# Mutating a minibinder against the toxin RelE

A cysteine, the only one in the binding site, sits in a loop of RelE, an addiction module toxin from Pseudomonadota. The binder facing this target has 68 residues and two helices.

Target sequence: MPKSNTKKGVIYTETFKLTARNLLNFLSTSVEEPKEVLNKQLDEFEKKVVVFPESCQISPDLLELGCDRYRECITRDGYRILYSYDTEQEELTAHVILSKRQSVIQCLFERLIAL

Starting binder: SPLIQYQLAQANGLYALIREDILEKYSRKLKEAGGDSEERKRLIEEMESNLGKAKKLYQETVKSILAQ

Co-folded model of the target and the binder:
Amino acid sequence: MPKSNTKKGVIYTETFKLTARNLLNFLSTSVEEPKEVLNKQLDEFEKKVVVFPESCQISPDLLELGCDRYRECITRDGYRILYSYDTEQEELTAHVILSKRQSVIQCLFERLIAL
Amino acid sequence: SPLIQYQLAQANGLYALIREDILEKYSRKLKEAGGDSEERKRLIEEMESNLGKAKKLYQETVKSILAQ
């Protein structure tokens, strides 16, 4: 697995790994190279935030719920990676990867409309 | 199904993250408020409102995932 190890600049939480594993399982039903799809998202994410840790906006959906610590990186393919940056320790931590255009509110709305 | 399991993992992870962040944020704000009883009451009500919104959204999301 070419991208299983954390690069020095980003820590991946156990919650992130769980969401990534379940994304891989889902992709394996529809995509020939699920690990390559995931690795592409991680490379894009790391390239952006390692250089500019605070370049992404704080997640508006989480801010509405009173949670102001997490930023969201939206990849070109539409995946959303929630991360935080500790300015004191200079540590980037990735917490969750969501499928394309997934917000807490948007996900519920799309599910209701699809019925 | 792999789709259902993936969606549940997303919902569970996101809910845990939101809940813990709200609790930590308001614990810090309550310490900063000190003996100001009006501010403490306001903060507790705000925290409870935000926790309730998060729980309701989580429950609705799980229900939608399982109904598919």

Every structure and every effect on binding here comes from a computer prediction of the interface, with nothing measured. Mutations are always in the binder, and each variant is compared with the working design, the best so far, which is replaced only when a variant ranks higher.

## Variant 1

Q: Binder D21, in the first helix, touches target C67 and forms a salt bridge with R69, close to the like charge of D68. What does D to E at position 21 do?

A: The ranking is about the same. E21 keeps the C67 contact and the salt bridge, so either acid seems to serve. The pose shifts, and binder K25 loses its hydrogen bond to the backbone of target G66.

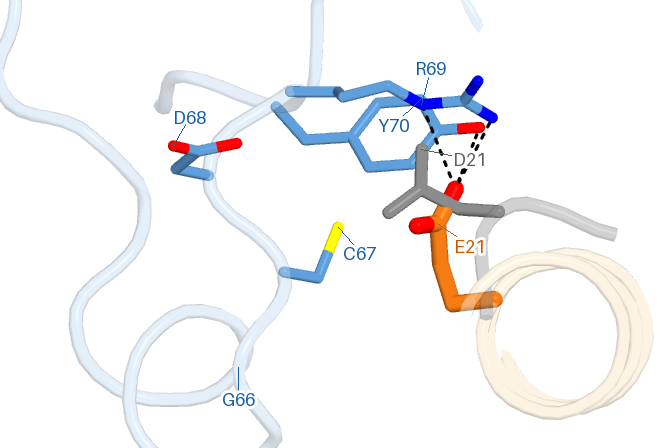
D to E at position 21, with the old side chain gray, the new one orange and target residues, including C67, D68 and R69, blue. Each close-up shows one of several predicted models, with close polar atoms joined by dashes; the text follows the consensus of the predictions, so the two can differ.

## Variant 2

Q: Binder Y6 lies against target N22, L23, F26 and S99, binder A54 has no steady partner, and binder Q68 hydrogen-bonds to target R111. What follows from Y to E at position 6, A to L at 54 and Q to R at 68?

A: Predicted binding hardly moves. E6 keeps the contacts with the target helix but trades S99 for Q102, L54 stays uninvolved, and R68 meets target V104. Gains may offset losses.

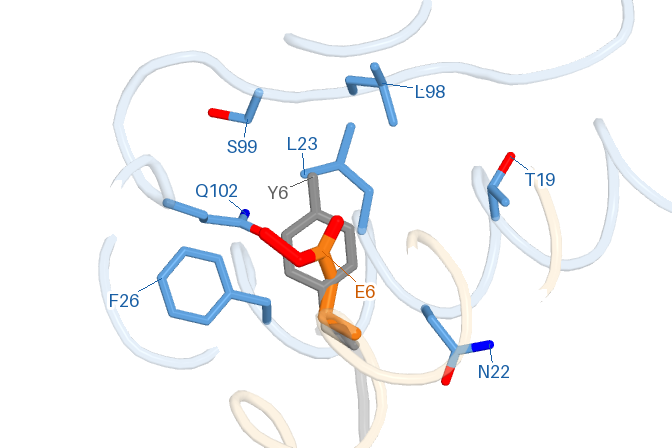
Y to E at position 6, near target N22, L23, F26 and Q102.

## Variant 3

Q: In the second helix, binder L57 grazes target L108 and binder E60 makes no lasting contact, while the terminal Q68 bonds to target R111. How do L to F at position 57, E to I at 60 and Q to K at 68 fare?

A: The variant ranks about level. F57 reaches target L65, L112 and L115, I60 brushes target R111, and K68 lets go. Extra hydrophobic contact brings no net gain in this combination.

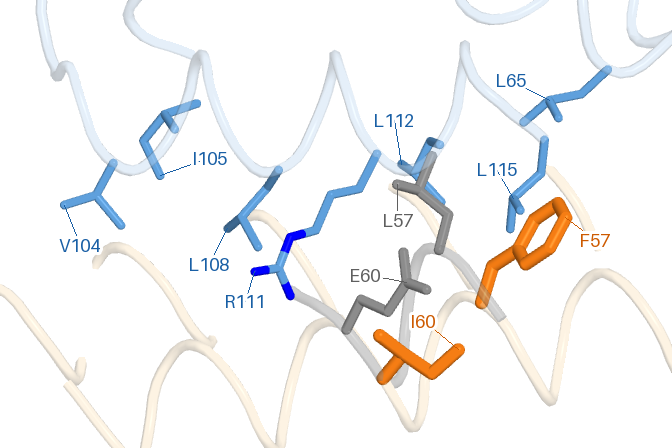
L to F at position 57 and E to I at 60, near target L65, R111, L112 and L115.

## Variant 4

Q: Binder A9 rests on target N22, and binder K25 hydrogen-bonds to the backbone of target G66. What about A to L at position 9 with K to M at 25?

A: The ranking barely changes. The binder's placement is uncertain, however, so contacts cannot explain the result.

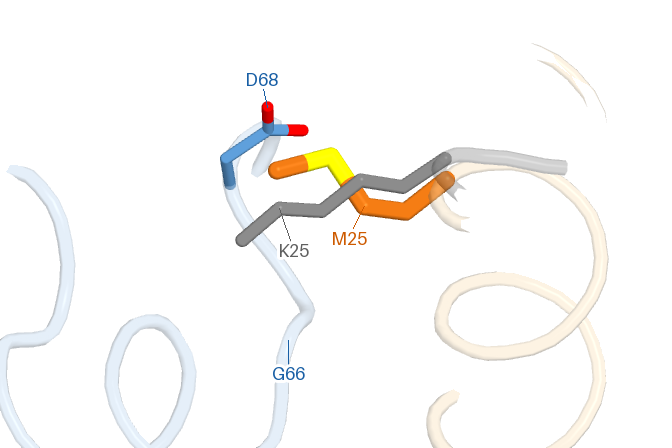
K to M at position 25, near target G66 and D68.

## Variant 5

Q: Binder L3 and A9 touch target F26 and N22 respectively, and binder E24 skims target R69. What comes of L to V at position 3, A to L at 9 and E to W at 24?

A: The modelled interaction is about as strong as before. V3 and L9 keep the same partners. W24 lies against target R69 while binder D21 loses its packing there, perhaps an even exchange.

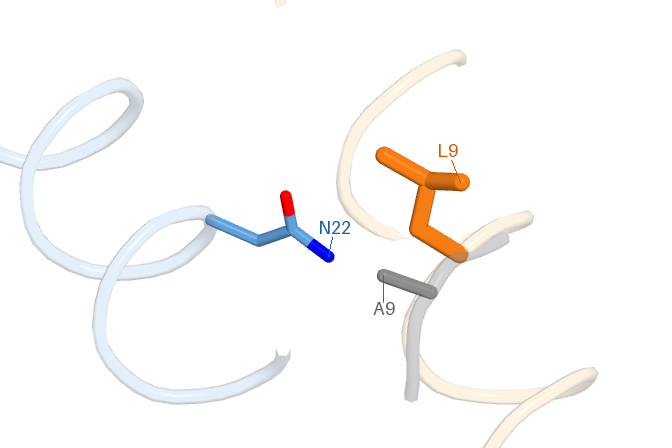
A to L at position 9, beside target N22.

## Variant 6

Q: Binder I18 nestles against target L62 and L65. What is the effect of I to V at position 18?

A: Predicted binding is essentially unchanged. Valine, a carbon shorter, only grazes L62, but new contacts from the second helix to target V104 and R111 may compensate.

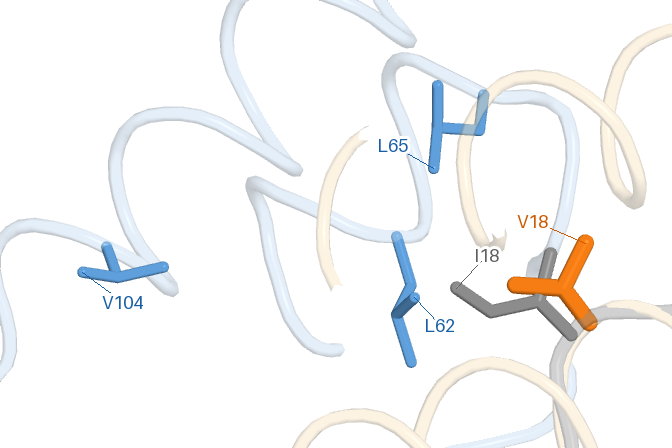
I to V at position 18, near target L62, L65 and V104.

## Variant 7

Q: Binder E24 is only just in contact with target R69. How does E to Y at position 24 rank?

A: It roughly ties with the working design, still the starting sequence. Like tryptophan, tyrosine settles on R69 as binder D21 stops packing there, suggesting that a ring merely swaps one contact for another.

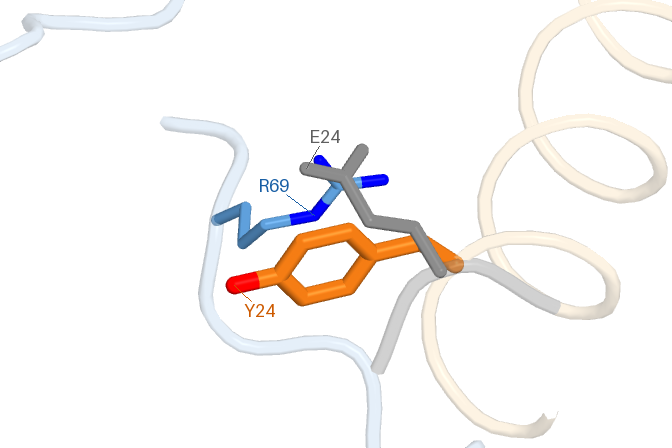
E to Y at position 24, beside target R69.

## Variant 8

Q: Binder Q5 brushes target N22, and binder E60 has no steady partner. What happens with Q to M at position 5 and E to A at 60?

A: The variant ranks higher, and both mutations are kept. M5 and A60 only graze target N22 and L108 respectively, while binder Y6 gains a hydrogen bond to the backbone of target I97. Removing a charge near a leucine might help, but isoleucine at 60 brought no gain in variant 3, so the cause is unclear.

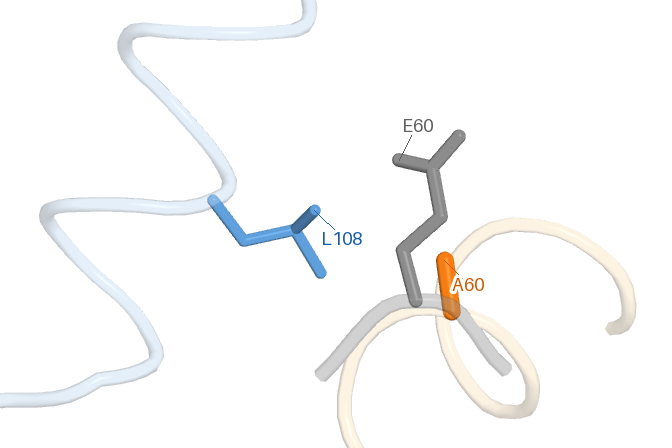
E to A at position 60, beside target L108.

## Variant 9

Q: Binder Y6 touches target N22, L23, F26 and S99 and bonds to the I97 backbone. What does Y to W at position 6 do?

A: It is predicted to boost binding, and W6 joins the working design. The hydrogen bond goes, but the packing remains and extends to target T19, I97 and L98. The larger ring probably fills the space between the target's helix and strand better.

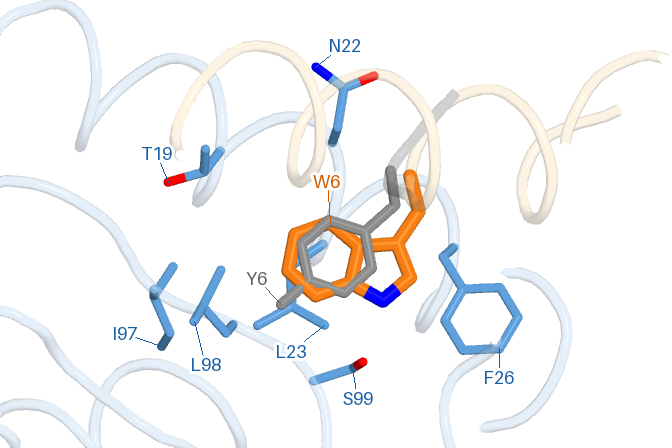
Y to W at position 6, among target T19, L23, F26, I97 and L98.

## Variant 10

Q: Binder P2 and L3 touch target T29 and F26 respectively. Binder Q10 meets target L98 and I105 and hydrogen-bonds to the S99 backbone. What follows from P to L at position 2, L to E at 3 and Q to K at 10?

A: The modelled interaction gets far weaker, with no reliable placement. Charges beside hydrophobic side chains, or loss of the glutamine's bond, could be responsible, but no mutation can be singled out.

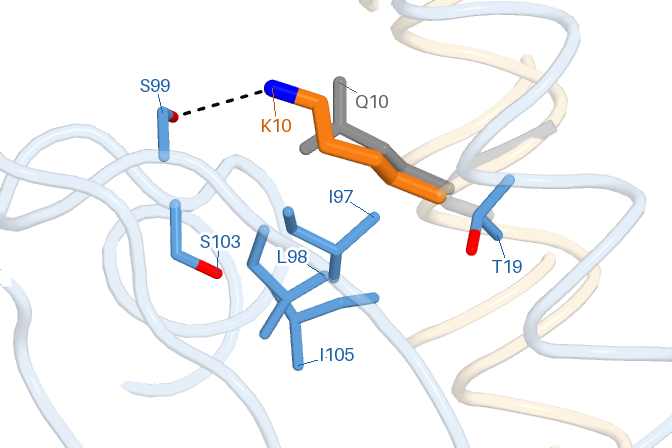
Q to K at position 10, near target L98, S99 and I105.

## Variant 11

Q: Binder L3 and D21 contact target F26 and C67 respectively, and binder A16 skims target T15. How do L to S at position 3, A to S at 16 and D to R at 21 fare?

A: The variant ranks far lower and cannot be placed with confidence. Plausibly, serine leaves F26 uncovered and arginine is repelled by target R69, though these effects are not separated.

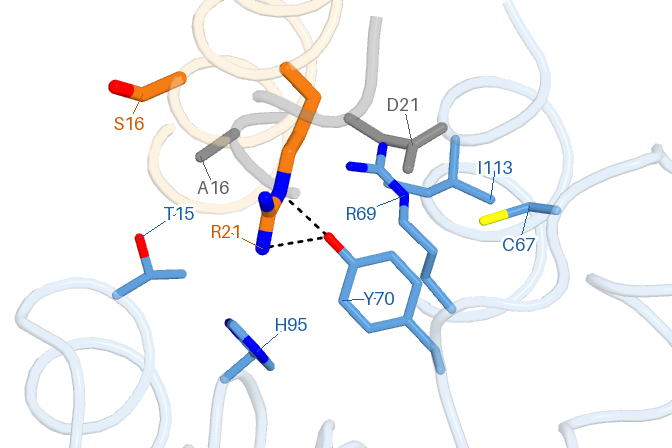
D to R at position 21 and A to S at 16, near target T15, C67 and R69.

## Variant 12

Q: Binder M5 lightly touches target N22. What does the reversal, M to Q at position 5, do?

A: Predicted binding holds steady, and the working design keeps M5. Glutamine grazes N22 just as methionine does, which hints that A60 mattered more in variant 8.

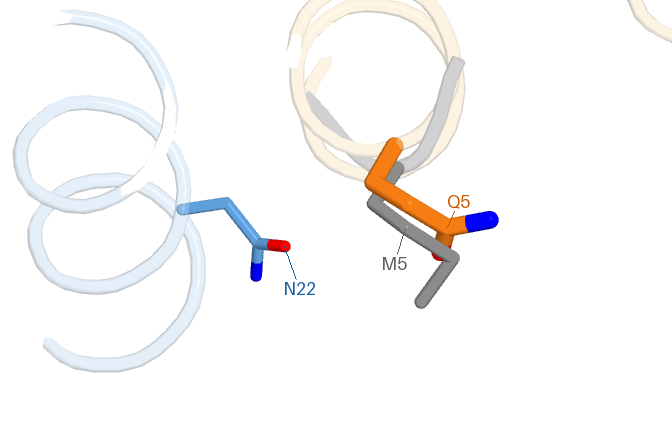
M to Q at position 5, beside target N22.

## Variant 13

Q: Binder L17 sits against target Y70, L82 and H95, while binder L3 and D21 meet target F26 and C67 respectively. What comes of L to Y at position 3, L to H at 17 and D to F at 21?

A: The variant is predicted to bind far more weakly, and its pose is unreliable. Polar histidine may suit the leucine's niche poorly, and the other rings may crowd their neighbours, but the blame cannot be divided.

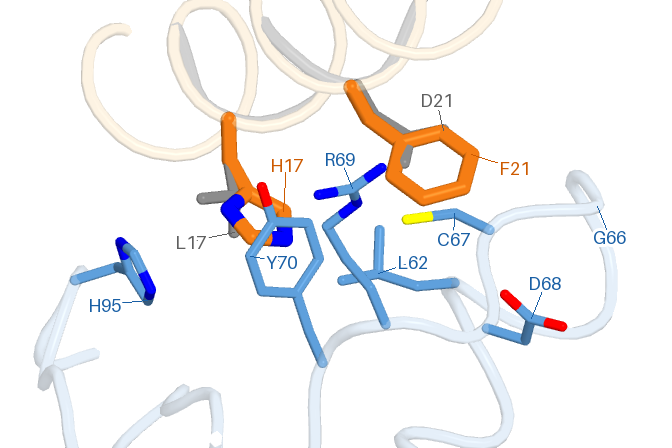
L to H at position 17 and D to F at 21, laid onto the earlier design's pose near target C67, R69, Y70 and H95.

## Variant 14

Q: Binder M5 brushes target N22, and binder W6 spans from the target helix bearing F26 to the strand bearing I97. What about M to Q at position 5 with W to F at 6?

A: The ranking is much the same. F6 gives up target T19, I97 and L98, while binder P2 picks up target N25 and F26. A smaller nonpolar ring seems adequate, perhaps through that compensation.

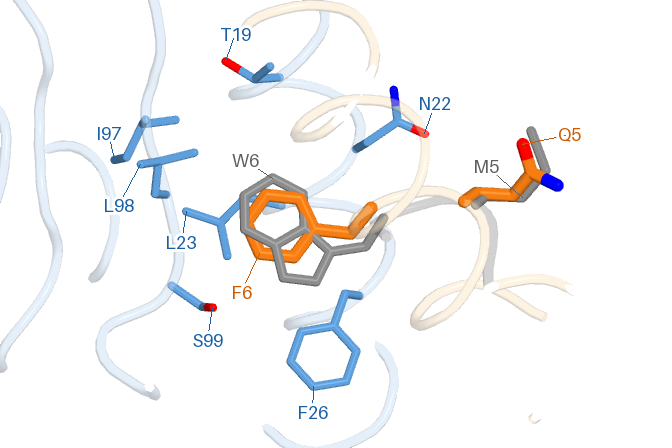
W to F at position 6 and M to Q at 5, near target N22, L23 and F26.

## Variant 15

Q: Binder W6 bridges the target's helix and strand, binder G13 grazes target T15 and V96, and binder Q59 has no steady partner. What happens with W to F at position 6, G to A at 13 and Q to E at 59?

A: Together they are predicted to diminish binding. F6 again covers less of the target, and E59 stays uninvolved. A13 presses on target V96, and binder L17 loses target L82. Since F6 was tolerated before, the added methyl may be nudging the helix out of place.

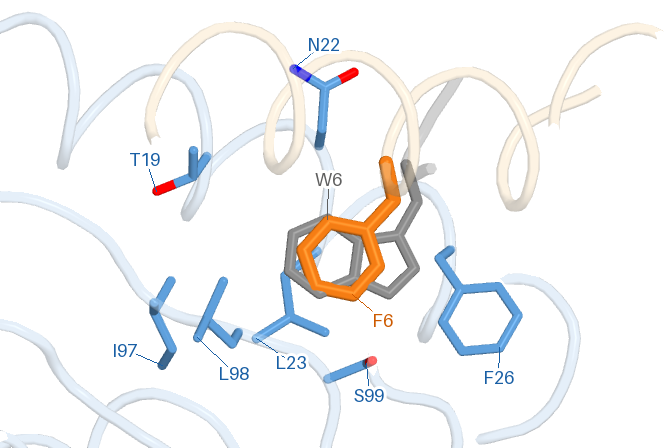
W to F at position 6, near target L23, F26, I97 and S99.

## Variant 16

Q: Neither binder I22, in the first helix, nor N50, in the second, steadily touches the target. What do I to L at position 22 and N to F at 50 do?

A: The modelled interaction gets stronger, and both are carried forward. In a shifted pose, L22 covers target G66 and C67, F50 covers target L65 and G66, and binder K25 forms a salt bridge with target D68. Burying this loop under nonpolar side chains probably helps, though neither mutation is tested alone.

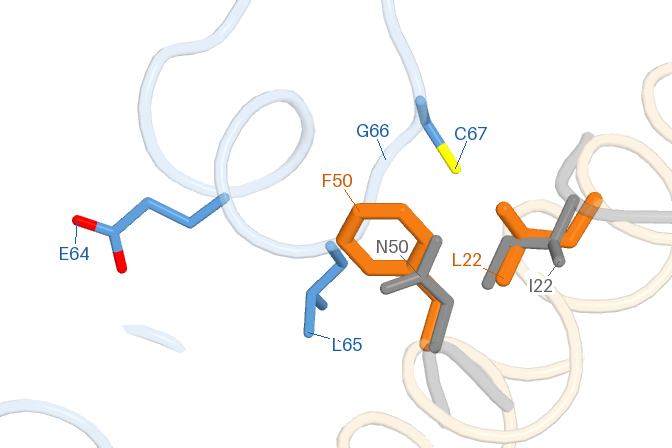
N to F at position 50 and I to L at 22, with the old binder laid onto the new pose, near target L65, G66 and C67.

## Variant 17

Q: Binder I18 touches target L65 and C67, binder T61 touches target V104 and L108, and D36 in the binder's loop has no steady partner. How do I to V at position 18, D to E at 36 and T to S at 61 fare?

A: The variant is predicted to bind more tightly and becomes the working design. V18 keeps its partners, E36 stays uninvolved, and S61 only skims L108, while binder D21 gains a hydrogen bond to target Y70. Smaller side chains may let the helices settle, but V18 alone made no difference in variant 6, and the credit is unresolved.

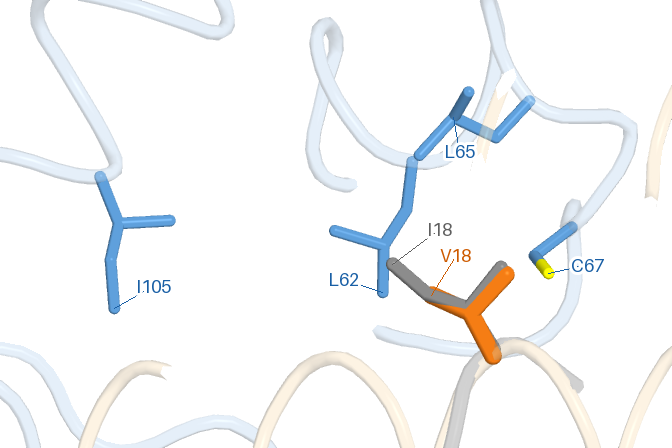
I to V at position 18, near target L62, L65 and C67.

## Variant 18

Q: Binder Q59, in the second helix, makes no lasting target contact. What is the effect of Q to E at position 59?

A: The ranking stays about level, so Q59 remains. Glutamate finds no partner either. This points further toward A13 as the problem in variant 15, although the surrounding sequence has since changed.

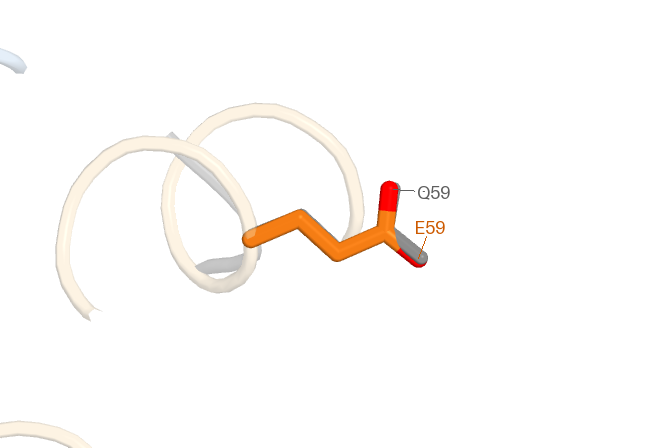
Q to E at position 59, with no target residue close enough to draw.

## What this target wants

The best design is variant 17, which ranks far higher than the start and has a confidently predicted interface. It carries M5, W6, V18, L22, E36, F50, A60 and S61.

Final binder: SPLIMWQLAQANGLYALVREDLLEKYSRKLKEAGGESEERKRLIEEMESFLGKAKKLYQASVKSILAQ

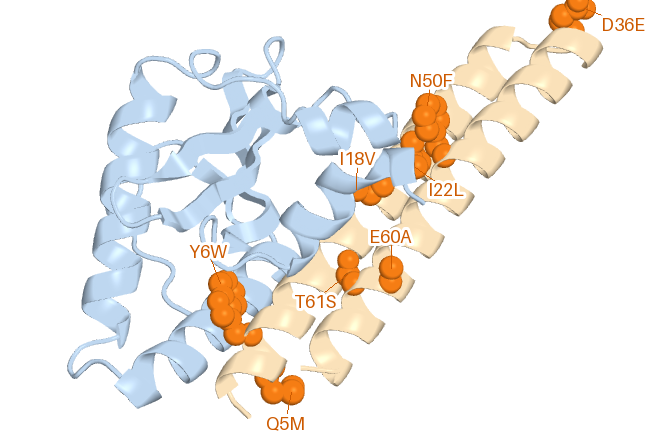
The whole final complex, with the target pale blue, the binder pale orange and side chains that differ from the start as orange spheres.

The predictions favor an interface carried mainly by the binder's first helix. At position 6 they prefer tryptophan to tyrosine between target F26 and the I97 strand, with phenylalanine a workable substitute. The best design retains a nonpolar residue at 3 against target F26, glutamine at 10 bonding to the target S99 backbone, and leucine at 17 against target Y70, H95 and V96.

Around the target's cysteine loop, they favor an acid at binder position 21 for target R69, a branched nonpolar residue at 18, and leucine at 22 paired with phenylalanine at 50. Small residues at 60 and 61 accompany gains, without being tested alone.

Aromatic rings at 24 offer no predicted benefit, and glycine looks safest at 13. The largest predicted losses come from combinations that put a polar group at 3 while also replacing Q10, L17 or D21, so those are the changes to avoid.